The target was the ATP-dependent Clp protease adapter protein ClpS from an unclassified Symploca: MSVETIEKRSTARKHAPRYRVLLHNDDFNSMEYVVQVLISTVASLTQPEAVNIMMEAHISGIALVITCAQEHAEFYCETLKNNGLTSTMEPDE

The starting binder was a nanobody of 113 residues: DVQLQASGGGSVQAGGSLRLSCVASQNISSFNFMGWYRQVPGSQRERVALIWRGTPYYAGSVEGRFTISRDNAKNSIYLQMNNLKPEDSAVYYCRAFQGQSYWGQGTQVTVSS

Predicted structure:
Amino acid sequence: MSVETIEKRSTARKHAPRYRVLLHNDDFNSMEYVVQVLISTVASLTQPEAVNIMMEAHISGIALVITCAQEHAEFYCETLKNNGLTSTMEPDE
Amino acid sequence: DVQLQASGGGSVQAGGSLRLSCVASQNISSFNFMGWYRQVPGSQRERVALIWRGTPYYAGSVEGRFTISRDNAKNSIYLQMNNLKPEDSAVYYCRAFQGQSYWGQGTQVTVSS
């Protein structure tokens, strides 16, 4: 990935709307299942990161999964829901 | 596999106190998560108190009345329950998580009005 590509992504973030994908706590799914769904859905997440996201949702009721372009956020949110998790998305300021 | 053994349940009058203990069969000092949950028949288990990375967290219904603590030397966690109410009656389960969950068998707490 070139330096120009990195800068364009940074500039696009400043000008293009991005979305936050959120995970909500649920009492239905095991901690293990939530972690596995997160890792399989969002390839950039490591297992330790997915554990932290799951725990934040468990403790606080809601956690940020990822901030990304709208099309990706829609895919992630829908995939999480299709796997039985509770997920929403909202514009990133 | 880690085996968890919960104990300390019993019957008390409202306003009373109990201390629950959960002893692990292996060293648990490296575990980032330990907690207590409770279940009334016909309902899902609900979180009561947990320790995550050394910090305790409580359900709103028990905050100020219950205290979770951990003794790594004894491979144990505890739940001190003060000012007990009839709605605290449940089977209490301890849980540990490190890559997977480990559950205790539960101990019954019954609070009479």

The site was largely helical, taking in target M31 and E32 and a stretch from V51 to I59. The nanobody met it with all three complementarity-determining regions (CDRs) and with framework residues Y37 and R47. Numbering here is sequential along each chain and follows no antibody scheme. All structures were computer models, and all effects on binding were predicted from them rather than measured. Each mutation was compared with the baseline, the best design up to that point.

## Trial 1: S101->E

Binder S101, in CDR3, hydrogen-bonded to target E32 through both side chain and backbone. Its mutation to glutamate was predicted to be beneficial, and E101 entered the baseline. It kept the backbone bond to E32 while its side chain bonded to the backbone of target M31, perhaps helped by its longer reach.

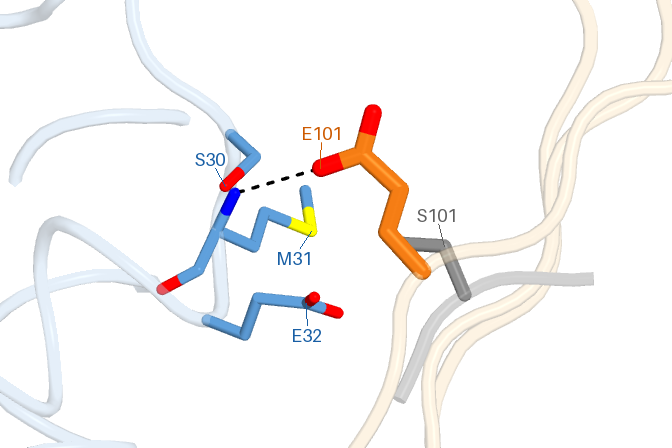
S101->E beside target S30, M31 and E32, with the old side chain gray, the new one orange and target residues blue. These views use one predicted model apiece and draw its polar contacts as dashes; the description keeps to bonds found in a majority of the models.

## Trial 2: N32->V

Valine replaced binder N32, a CDR1 residue with no steady target contact. The predicted effect was positive, and the mutation was carried forward. V32 lay against target V51 and M55, and binder W52 gained contact with target N52. A nonpolar side chain probably suited this hydrophobic patch better than an amide.

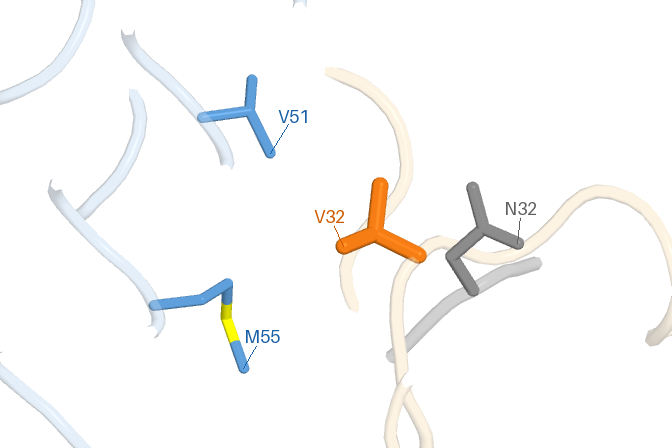
N32->V with target V51 and M55.

## Trial 3: F97->N

Binder F97, in CDR3, rested against target M31, E32 and M54. Asparagine here was predicted to be strongly deleterious. N97 touched only target V51, and binder Q44, R95 and E101 lost their packing against target F28, M31 and S30, respectively. The ring had apparently steadied the wider interface.

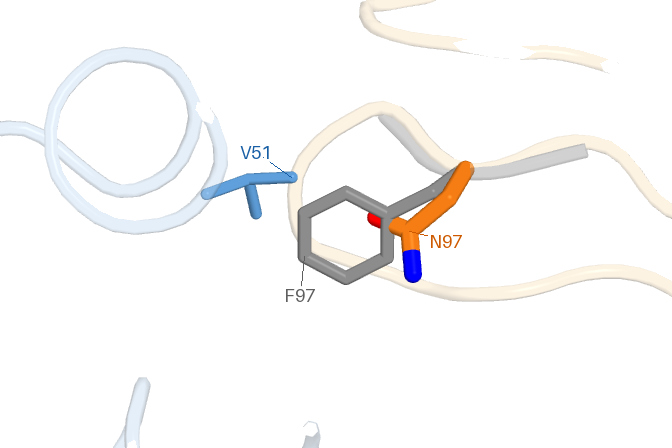
F97->N with target V51, the old binder superimposed on the new pose.

## Trial 4: Q100->A

Binder Q100, in CDR3, only grazed target E32. Shortening it to alanine was predicted to be neutral, and the baseline kept glutamine. A100 made the same marginal contact, suggesting that the amide contributed little.

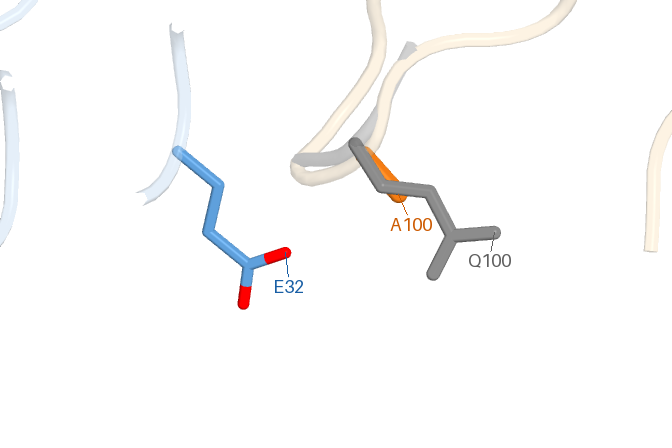
Q100->A with target E32.

## Trial 5: L50->E

Glutamate replaced binder L50, which sat in CDR2 against target M55 and I59. The predicted effect was strongly negative. E50 still touched I59 and hydrogen-bonded to target H58, but both it and binder V32 lost M55. Binder Y37 also lost its packing on H58, and binder R47 its bond to the I59 backbone. The new bond probably could not repay the cost of a charge among nonpolar groups.

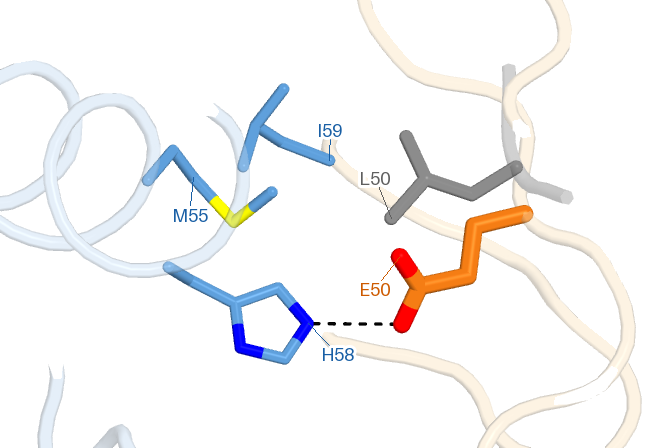
L50->E with target M55, H58 and I59.

## Trial 6: F97->V

Binder F97, whose ring covered target M31, E32 and M54, was changed to valine. This was predicted to be severely damaging. The variant could not be placed reliably on the target, so no contacts could be read, but hydrophobic character alone seemed insufficient here.

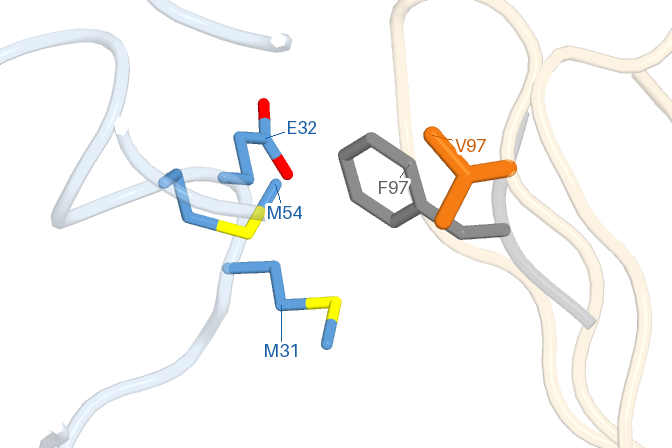
F97->V with target M31, E32 and M54.

## Trial 7: W52->F

Binder W52, in CDR2, spanned target N52, M55 and I59. Phenylalanine in its place was predicted to be deleterious. F52 retained M55 and I59 but lost N52, while binder V32 lost M55. The smaller ring probably covered the helix less fully.

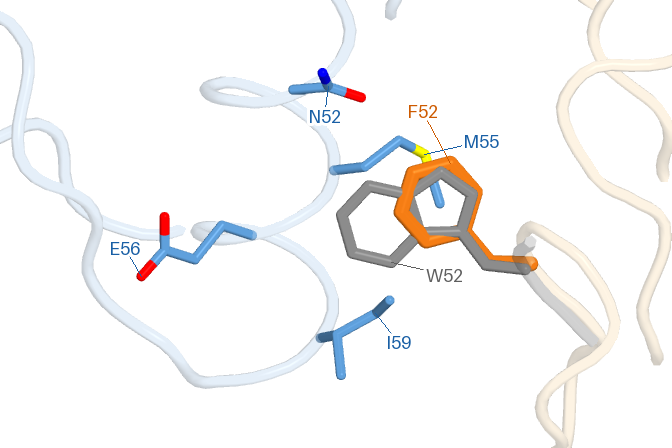
W52->F with target N52, M55, E56 and I59.

## Trial 8: W52->Y

Tyrosine was next substituted for binder W52, the ring lying on target N52, M55 and I59. The predicted effect was negative. Y52 kept M55 and I59 and exchanged packing on N52 for a hydrogen bond, which apparently did not make up for the broad indole surface.

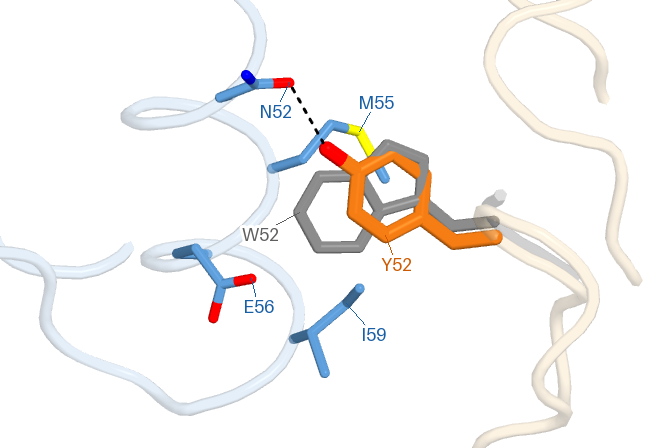
W52->Y with target N52, M55, E56 and I59.

## Trial 9: L50->N

Binder L50, in contact with target M55 and I59, became asparagine, which is similar in size but polar. The mutation was predicted to be damaging. N50 kept only I59. Binder V32 lost target V51 and M55, and binder W52 lost target N52, although binder F33 and F97 gained target H58 and M55, respectively. Polarity seemed unwelcome here even without a charge.

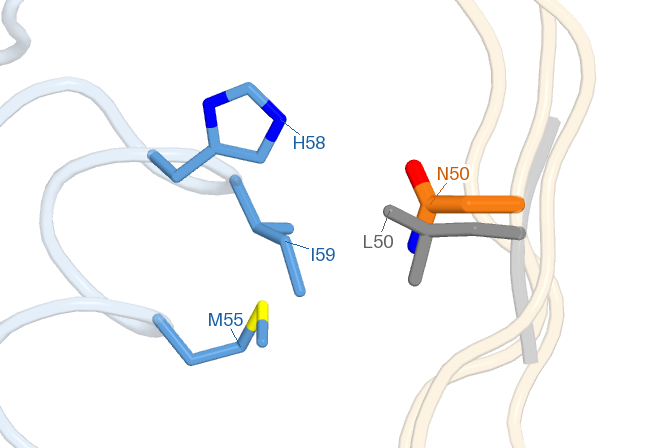
L50->N with target M55, H58 and I59.

## Trial 10: L50->K

Lysine introduced a positive charge where binder L50 met target M55 and I59. It was predicted to be strongly deleterious, and no dependable binding arrangement emerged. Since both charges fared worse than asparagine, burying charge of either sign was the likely difficulty.

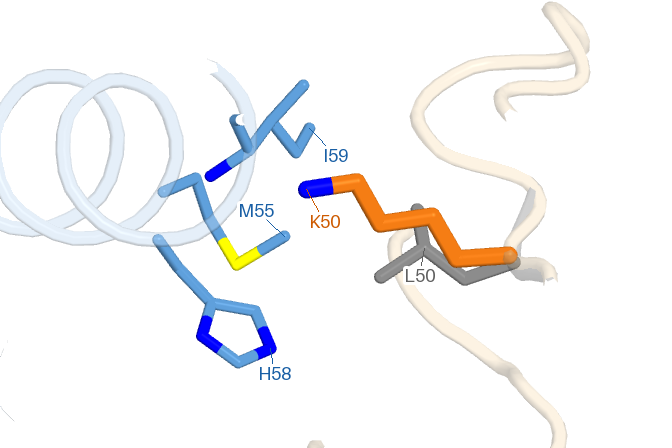
L50->K with target M55, H58 and I59, the variant superimposed on the earlier design's pose.

## Trial 11: F97->I

Isoleucine replaced binder F97 opposite target M31, E32 and M54. The predicted effect was strongly negative, and the nanobody's placement was uncertain. As with valine, a branched aliphatic side chain probably could not stand in for a flat ring.

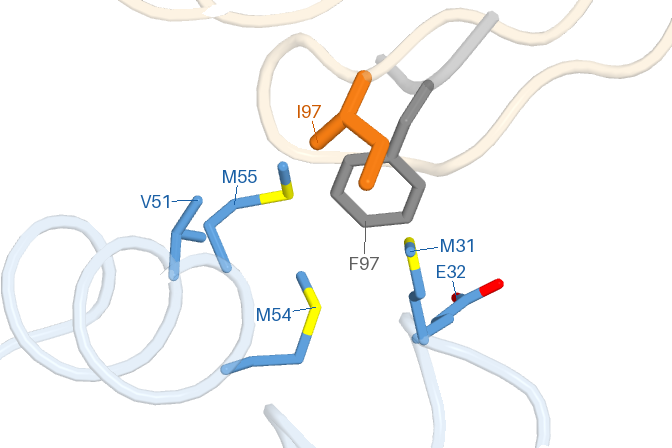
F97->I with target M31, E32, V51, M54 and M55.

## Trial 12: R95->Y

Binder R95, in CDR3, leaned on target M31. Its mutation to tyrosine was predicted to be severely damaging. No reliable complex was obtained, so contacts could not explain the result. A rigid ring may have fitted poorly into space occupied by flexible arginine.

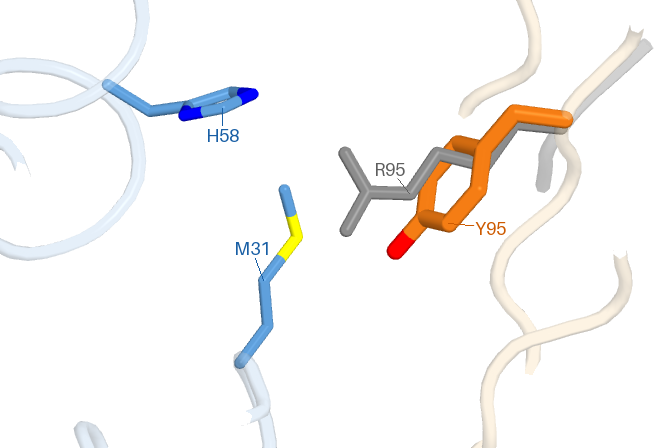
R95->Y with target M31 and H58.

## Trial 13: G99->S

Serine replaced binder G99, a CDR3 residue that brushed target E32. The mutation was predicted to be tolerated, with no clear gain, and was not adopted. S99 remained peripheral. Binder W52 picked up target E56, and binder E101 gained a backbone hydrogen bond to target E32, with no evident net benefit.

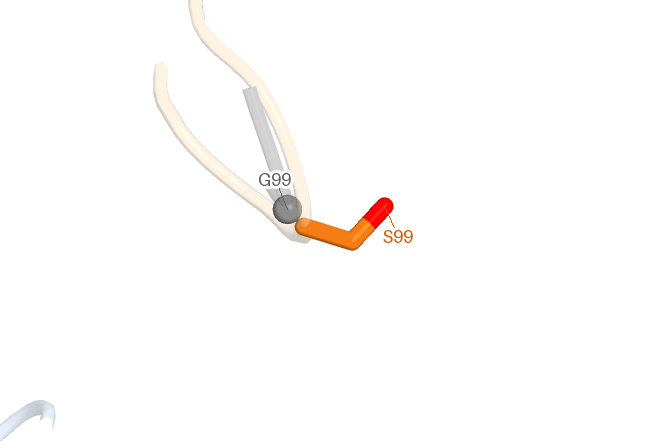
G99->S in close-up.

## Trial 14: F33->L

Binder F33, in CDR1, bridged target M31 and M55. Leucine at this position was predicted to be strongly deleterious. L33 reached only M31, while binder V32 lost target V51 and M55 and binder Q44 lost target F28. Spanning both methionines probably required the larger side chain.

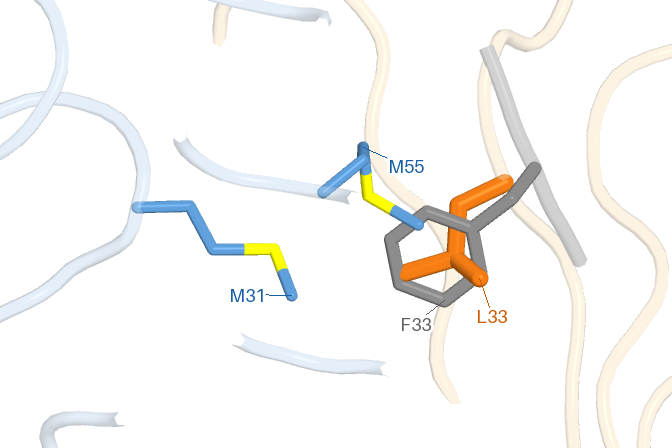
F33->L with target M31 and M55.

## Trial 15: W52->T

Binder W52, lying across target N52, M55 and I59, was changed to threonine. The predicted effect was strongly negative, and the model gave no trustworthy orientation. The milder losses with phenylalanine and tyrosine suggested that aromatic surface mattered here.

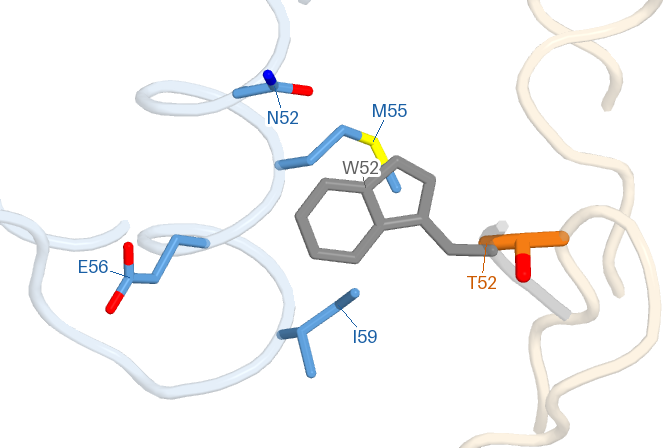
W52->T with target N52, M55, E56 and I59.

## Trial 16: F97->W

Tryptophan replaced binder F97 against target M31, E32 and M54. This was predicted to be advantageous, and W97 joined the baseline. It kept those partners and added target V51. The broader ring apparently outweighed the loss of packing by binder V32, Q44 and E101 on target M55, F28 and S30, respectively.

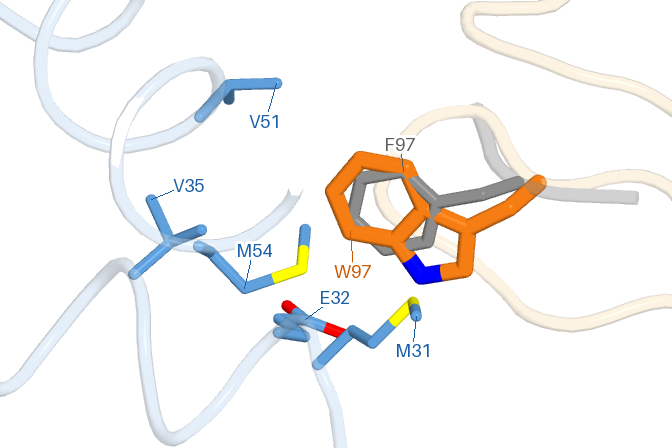
F97->W with target M31, E32, V35, V51 and M54.

## Trial 17: W52->Y

In the baseline containing W97, binder W52 still touched target N52, M55 and I59. Tyrosine was again predicted to be deleterious, so tryptophan stayed. Y52 kept M55 and I59, and both it and binder R53 hydrogen-bonded to target N52. Indole packing seemed more valuable than these polar contacts.

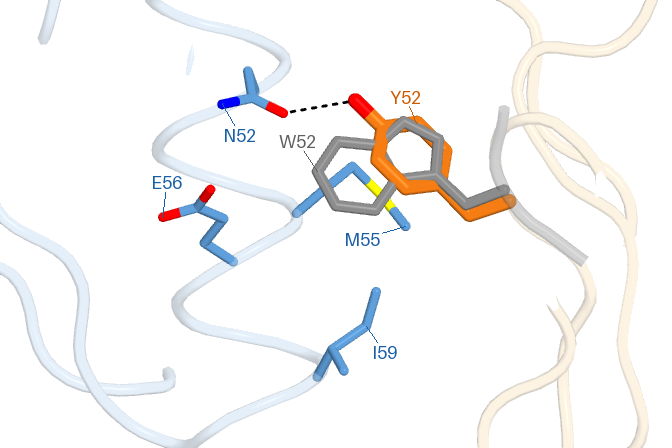
W52->Y in the W97 background, with target N52, M55, E56 and I59.

## The final design

The best design combined S101->E, N32->V and F97->W, and its confidently modelled interface was predicted to be far better than that of the start: DVQLQASGGGSVQAGGSLRLSCVASQNISSFVFMGWYRQVPGSQRERVALIWRGTPYYAGSVEGRFTISRDNAKNSIYLQMNNLKPEDSAVYYCRAWQGQEYWGQGTQVTVSS

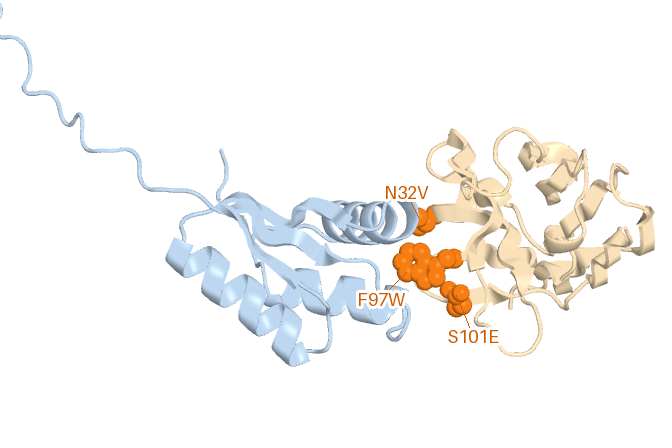
The final complex, with the target pale blue, the binder pale orange and side chains that differ from the start as orange spheres.

The predictions favored broad, nonpolar coverage of target M31, V51, M54, M55 and I59. On the binder, this meant tryptophan at both 52 and 97, phenylalanine at 33 to bridge target M31 and M55, leucine at 50 against target M55 and I59, and a small hydrophobic residue, valine, at 32. Arginine was preferred to tyrosine at 95. Glutamate was favored at 101, although it had no steady contact in the final model. Binder Y37, R47 and Y57 engaged target H58 or I59 but were never varied, while binder positions 99 and 100 tolerated the small residues tried.

The predictions argued against charge or polarity at binder position 50 and against smaller side chains at 33, 52 or 97. At positions 50 and 52, they consistently favored keeping hydrophobic packing over exchanging it for a hydrogen bond.